The target was a Cyanophyceae response regulator containing a CheY-like receiver domain and an HTH DNA-binding domain.

Target sequence: MLSCQNPLLRVLVVDDHELTRVSLKLALSAQSQIDIVGLASNGKEAIEMVERYRPDVIILDLQMPVMDGLSASTHIKSIEPTTQIIAYSSVEDPQLEVMSQTAPIDVFCKKDTATKDLINLVKEMGDRKTNPLDGRANTSGND

Starting minibinder sequence: FDWDEIEKVILENARQLRKYEKLLKKDPNNEYYQFEYRNYQKQFDELVEVYEAEVAKEGKMERRRKFLKRLAKIL

Computed backbone of the complex, before any changes:
Amino acid sequence: MLSCQNPLLRVLVVDDHELTRVSLKLALSAQSQIDIVGLASNGKEAIEMVERYRPDVIILDLQMPVMDGLSASTHIKSIEPTTQIIAYSSVEDPQLEVMSQTAPIDVFCKKDTATKDLINLVKEMGDRKTNPLDGRANTSGND
Amino acid sequence: FDWDEIEKVILENARQLRKYEKLLKKDPNNEYYQFEYRNYQKQFDELVEVYEAEVAKEGKMERRRKFLKRLAKIL
């Protein structure tokens, strides 16, 4: 059976700034492995789009009201636990400590991170979705 | 490749850069304005990189020249 090594990673971008959402879509869509399946402007829209599109990965901007992002991440995981959530936040966001304690965020990525590094993180998170166990244990085998 | 969409989005990022440049002149230590400016600058630079790569690939030098004139009016 041929394992599909080239499935597009289905990505949802959540950011309350329209221009940021579209700009990120355009930058990421230049990558042949990434398919931006939706753009959400708030947590409520993000939840609706998860129900509709079942994305592999969500890039969740914490610069929209942080409590909206936190509530959305919790609700999204209740709907689709395998969807991977990247918190995409500003460099100096003191609410990151609150996020790390209370919200089901899979990984944090600062917005000053180069887009190529974000792309690599998206690919890594896509691998985690197909392997919902601890990713380290899943990759420990040789042969 | 959607030439019209990427050009529109680059121009919109340029308008935001000009907006926050003006806001920073009034309030240069405003961390929110500094953050927004850096964010739009990063987006602008990345999209321009994508645009220029496609121009080089497709040989769209006349389209590029016209677009840069439009961009210069904003910046």

All the structures and binding effects here came from computation, and none from measurement.

## Step 1: V9L

The predicted binding outcome for V9L was a large loss against the parent, meaning the best design so far, here the starting one. V9, on the binder's first helix, nestled against V22, S23 and L26 of a target helix. Leucine is just as greasy but reaches farther, and the variant could not be placed reliably on the target. Perhaps there was no room for the extra carbon. Valine stayed.

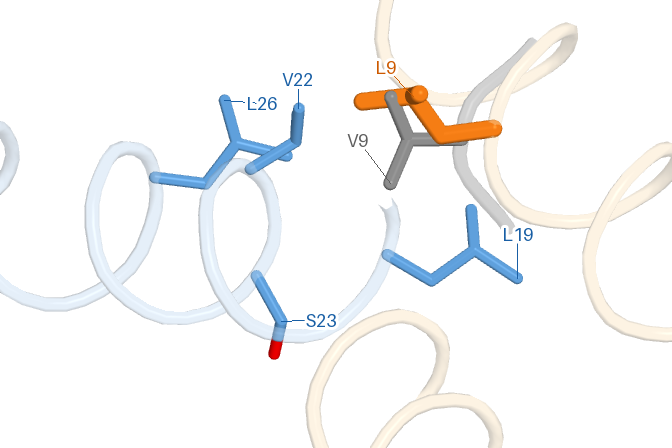
V9L beside target L19, V22, S23 and L26, with the old side chain gray, the new one orange and the target's residues blue. Each close-up shows one of several predicted models, with close polar atoms joined by dashes; the discussion ignores those that don't recur across predictions.

## Step 2: E5R

E5R sharply weakened predicted affinity for the target. In the parent, this first-helix glutamate formed a salt bridge with target K25 and leaned on target L26. Arginine reversed the charge, presumably turning attraction into repulsion, although no trustworthy bound structure emerged to show it. The replacement was dropped.

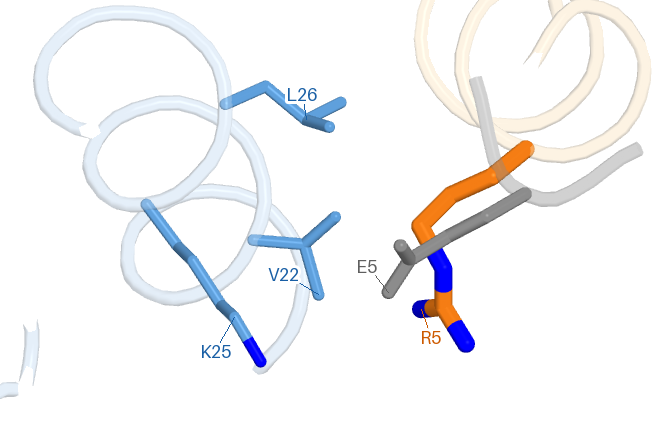
E5R with target V22, K25 and L26.

## Step 3: E5Y+E12G

With E5Y+E12G, the binder was expected to bind far worse than the parent. Tyrosine could not keep the salt bridge to target K25. Farther along the first helix, glycine removed the side chain that lay against target L19, and glycine also tends to loosen helices. The variant's position was uncertain and either replacement could have been responsible, so the result said little about each. Neither was kept.

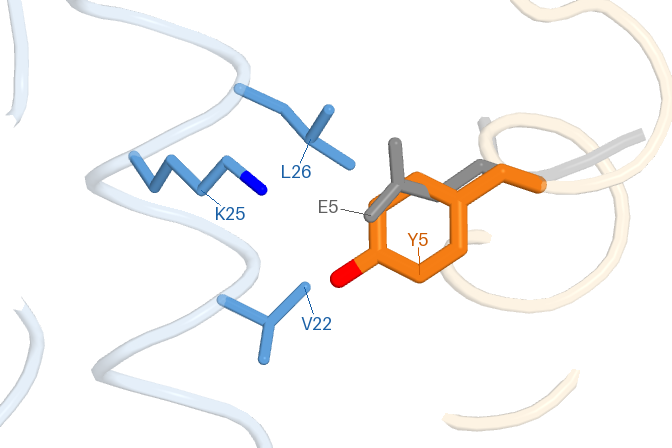
E5Y near target V22, K25 and L26, with the variant laid onto the parent's pose.

## Step 4: N13F

For N13F, the computed outcome relative to the parent was a loss. N13, on the binder's first helix, touched target L19 and hydrogen-bonded to target S23. A phenyl ring might suit the leucine, but it offers the serine no such bond and needs more space. With no dependable placement of the variant, that remained an inference. Asparagine stayed.

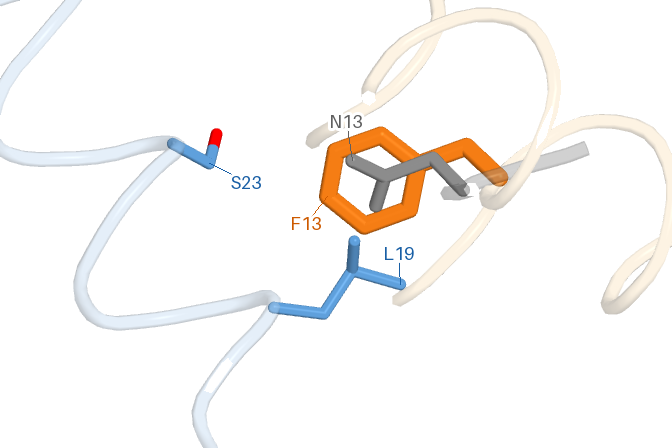
N13F next to target L19 and S23.

## Step 5: E5W+K42S

E5W+K42S greatly lowered modelled affinity. K42, on the binder's second helix, had hydrogen-bonded to the target's strand residue Y88, to its T115 and to the backbone of its loop residue T113. Serine has much less reach, while tryptophan gave up the charge pairing with target K25. No convincing complex was predicted, and the two effects could not be separated. The parent stood.

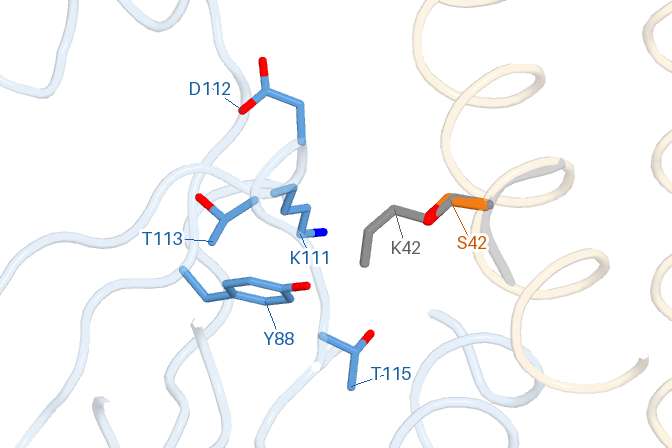
K42S, overlaid on the parent's pose, among target Y88, K111, D112, T113 and T115.

## Step 6: E46H

Once E46H was made, the binder was predicted to bind much more weakly. The second-helix glutamate had rested on target T115 and hydrogen-bonded to it. Histidine can form hydrogen bonds too, but its rigid ring may have fitted poorly so near the target helix. Its own contacts could not be established, and it was set aside.

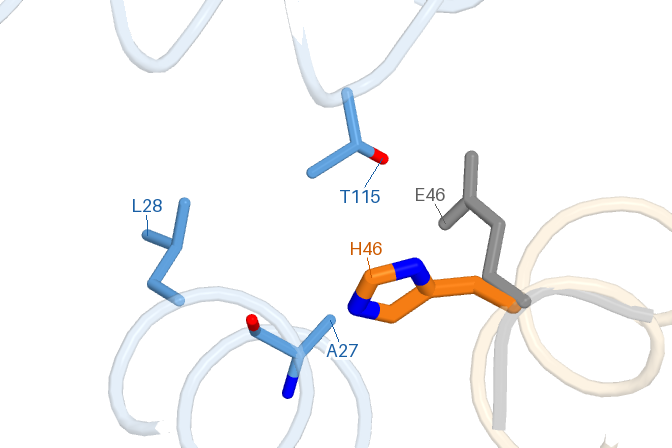
E46H, superimposed on the parent's pose, with target A27, L28 and T115.

## Step 7: L47Q

Compared with the parent, L47Q came out as a heavy loss in predicted binding. L47, on the binder's second helix, lay against target S23 and L26, which binder V9 also touched. The variant had no well-defined bound position. A likely reason was the cost of burying a polar amide where a hydrocarbon had fitted. Leucine was retained.

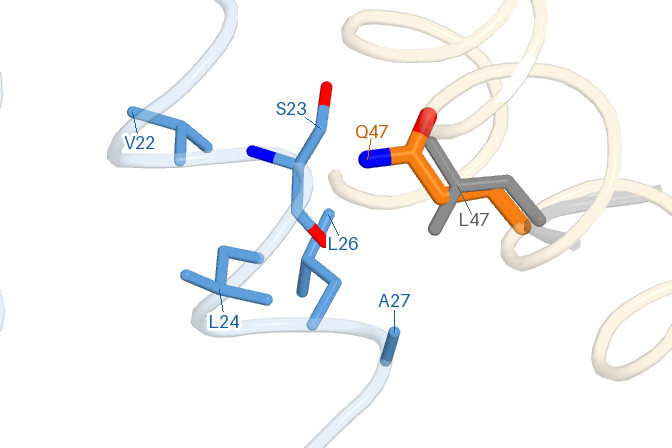
L47Q, placed on the parent's pose, facing target S23, L26 and A27.

## Step 8: I6M

I6M left predicted affinity about where it was. On the binder's first helix, isoleucine only grazed target L26, whereas methionine settled against it. Binder N39 also gained contact with target K111, but binder E5 lost both its salt bridge to target K25 and its contact with target L26. The gains and losses may have cancelled, and the parent kept isoleucine.

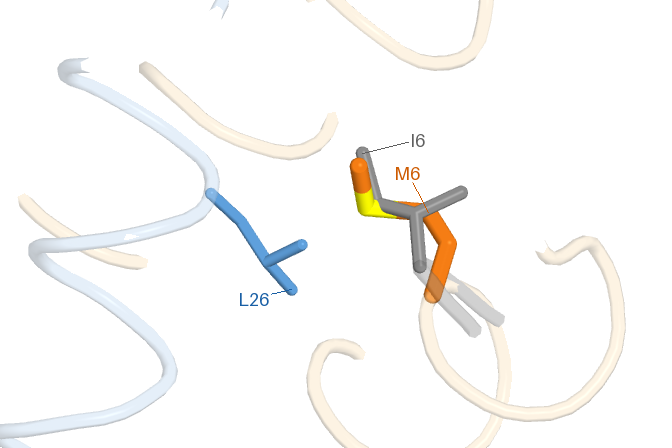
I6M alongside target L26.

## Step 9: E12F+K42N

Carrying E12F+K42N, the binder was expected to hold the target far less well. Phenylalanine put a bulky ring where glutamate had met target L19, and asparagine was probably too short to reproduce lysine's bonds to target Y88, T113 and T115. Without a reliable structure, the blame could not be assigned to either. Both were discarded.

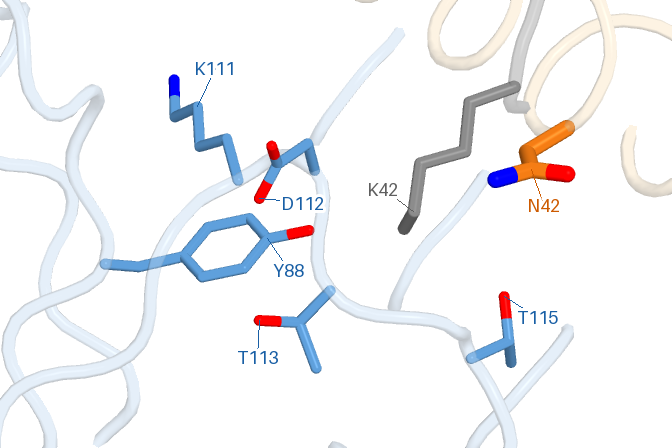
K42N with target Y88, K111, D112, T113 and T115.

## Step 10: E5D+L47R

The modelled result for E5D+L47R, set against the parent, was a large loss. Aspartate kept the negative charge but shortened the reach toward target K25. Arginine brought a long, charged side chain to leucine's place beside target S23 and L26. That echoed the polar replacement in step 7, but the bound arrangement was unresolved and aspartate might also have contributed. The pair went no further.

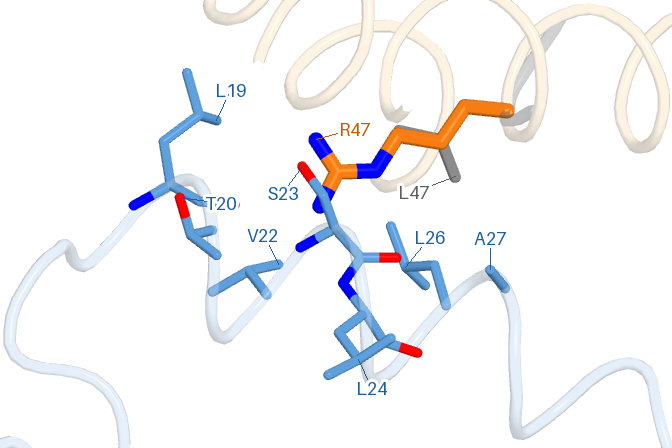
L47R, laid onto the parent's pose, along the target helix from L19 to A27.

## Step 11: E12V

E12V weakened computed affinity for the target. Since binder E12 lay against target L19, a hydrophobic replacement might have seemed a natural fit. Valine, however, is short and branches next to the backbone, so it may have reached the leucine less well or unsettled the first helix. The prediction was too uncertain to reveal new contacts, and glutamate remained.

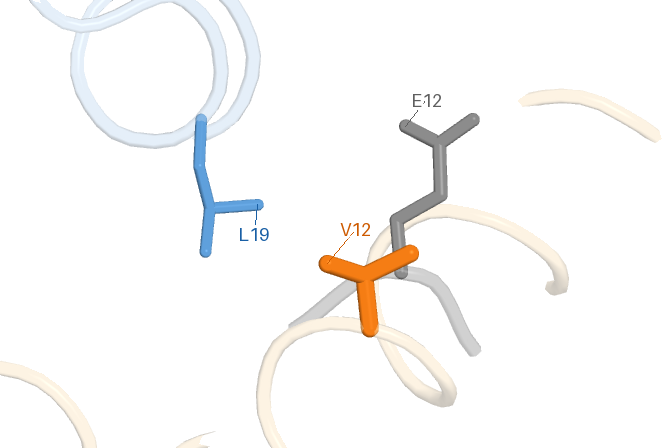
E12V beside target L19.

## Step 12: E5K

With E5K in place, the binder was predicted to bind far worse. Lysine set a positive charge where glutamate had paired with target K25, and no clear binding geometry emerged. Together with E5R, this suggested that the target's lysine disfavored a like charge opposite it. The parent was unchanged.

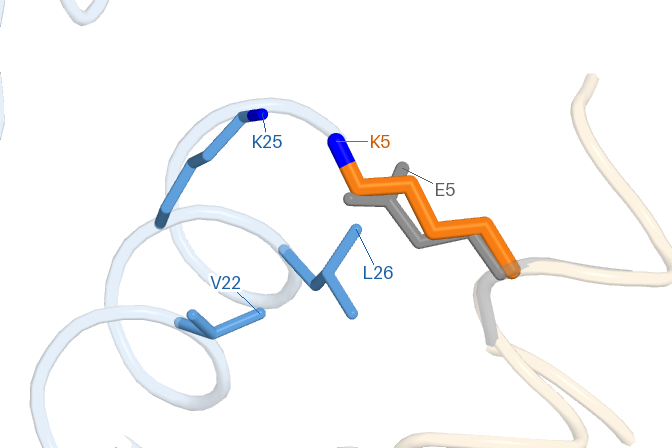
E5K, overlaid on the parent's pose, near target V22, K25 and L26.

## Step 13: N39M

The predicted binding outcome for N39M, with the parent as the comparison, was a large gain. This second-helix asparagine had hydrogen-bonded to target T20. Methionine gave that up and lay against K111 in the target's loop, while binder R38 gained a salt bridge to neighboring target D112. Lysine has a long hydrocarbon stem, which plausibly suited a flexible, nonpolar partner, and the new charge pair may have added to the benefit. This variant became the parent.

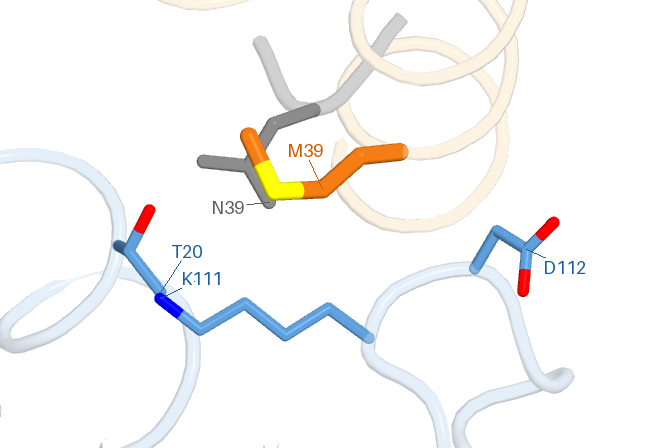
N39M with target T20, K111 and D112.

## Step 14: F35A+L47R

F35A+L47R severely reduced predicted affinity relative to the new parent. On the binder's second helix, F35 had covered target S90, V91, K111 and D112, and L47 had met target S23, L26 and A27. Alanine removed the ring, and arginine put a charge at a largely nonpolar patch. The variant found no credible position on the target, and either replacement could explain that. Neither was carried forward.

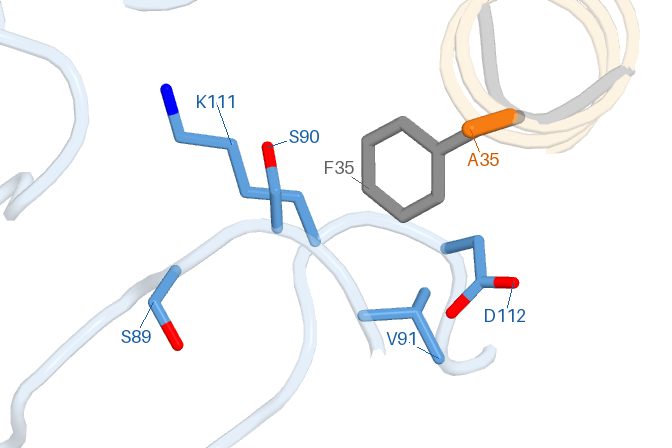
F35A, superimposed on the parent's pose, by target S89, S90, V91, K111 and D112.

## Step 15: E46A

With E46A, the binder was expected to bind the target better. In this parent, binder E46 still touched target T115 but no longer hydrogen-bonded to it. Alanine kept the contact, and binder Q43 regained a hydrogen bond to target T20. A small, helix-favoring residue may have done the same job without partly burying a charge, which would also fit the poor showing of bulky histidine. E46A joined the parent.

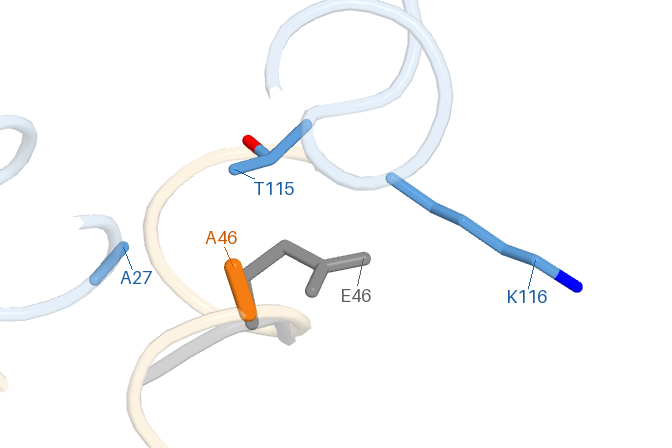
E46A near target A27, T115 and K116.

## Step 16: Q43Y

Against that parent, Q43Y was a loss in computed binding. The second-helix glutamine had hydrogen-bonded to target T20 and touched target S23. Tyrosine spread across target T20, S23 and L24 and bonded to target Y88 instead, while binder Y40 lost a hydrogen bond to target H17. The lost bonds may have mattered, or the ring may have competed with binder K42, which also reached target Y88. The replacement was not kept at this step.

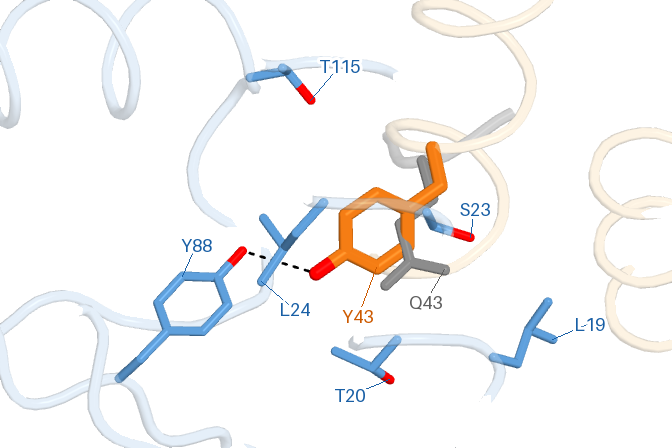
Q43Y among target T20, S23, L24 and Y88.

## Step 17: K42S+Q43Y

K42S+Q43Y improved predicted affinity for the target. In the parent, binder K42 bonded to target Y88 and the backbone of target K111. Serine instead sat against target A114 and hydrogen-bonded to target T115 through both its side chain and its backbone. Tyrosine lay on target T20 and S23, trading glutamine's bond to T20 for one to target Y88.

The bond from binder Y40 to target H17 disappeared again, so its loss did not rule out a gain. The difference from step 16 was serine, which perhaps left tyrosine free to engage target Y88 while adding contacts of its own. K42S was never tried alone, so its value without tyrosine was unknown. Both replacements entered the parent.

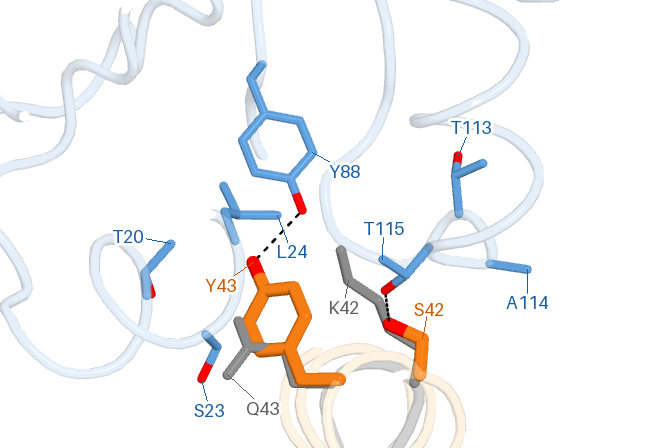
K42S+Q43Y with target T20, S23, Y88, A114 and T115.

## Step 18: Y43F

After Y43F, the binder was predicted to bind about equally well. Removing the hydroxyl ended the bond to target Y88, but the ring stayed on target T20 and S23 and also reached L24. Binder S42 gained hydrogen bonds to the backbone of target T113 and T115 while losing contact with A114. The hydroxyl therefore seemed dispensable, perhaps because these adjustments made up for it. The parent kept tyrosine.

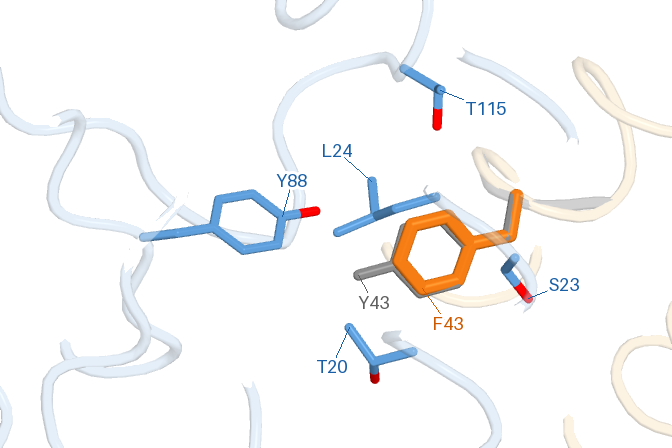
Y43F beside target T20, S23, L24, Y88 and T115.

## The design and its target

The best design overall came from step 17. It carried N39M+K42S+Q43Y+E46A, had a confidently modelled interface, and was predicted to bind far better than the start.

Final sequence: FDWDEIEKVILENARQLRKYEKLLKKDPNNEYYQFEYRMYQSYFDALVEVYEAEVAKEGKMERRRKFLKRLAKIL

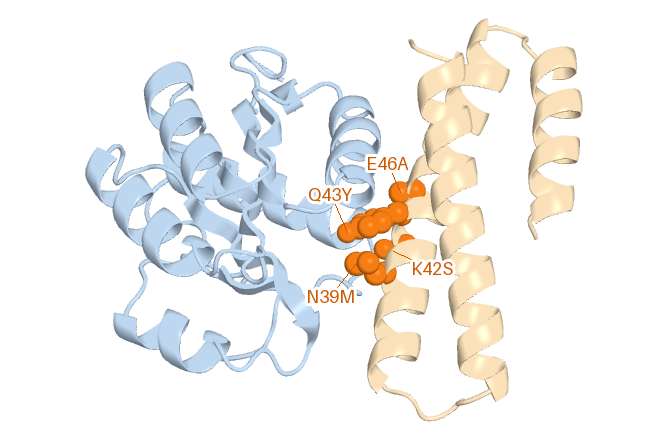
The whole final complex, with the target pale blue, the binder pale orange and the side chains that differ from the start as orange spheres.

So what did this target want? Along its helix from L19 to A30, the predictions favored compact valine at binder position 9, nonpolar leucine at 47, and glutamate at 5 opposite target K25. Beside target L19, they preferred binder E12 to valine and binder N13 to phenylalanine.

Around the target's Y88 and its stretch from K111 to T115, they favored methionine at binder position 39, alanine at 46, and serine at 42 together with an aromatic ring at 43, either tyrosine or phenylalanine. Binder F35 and R38 added a broad ring contact and a salt bridge there, though neither was tested alone.

On the binder, the predictions argued against a positive charge at 5, extra bulk at 9, histidine at 46, a polar side chain at 47, and tyrosine at 43 while lysine still occupied 42.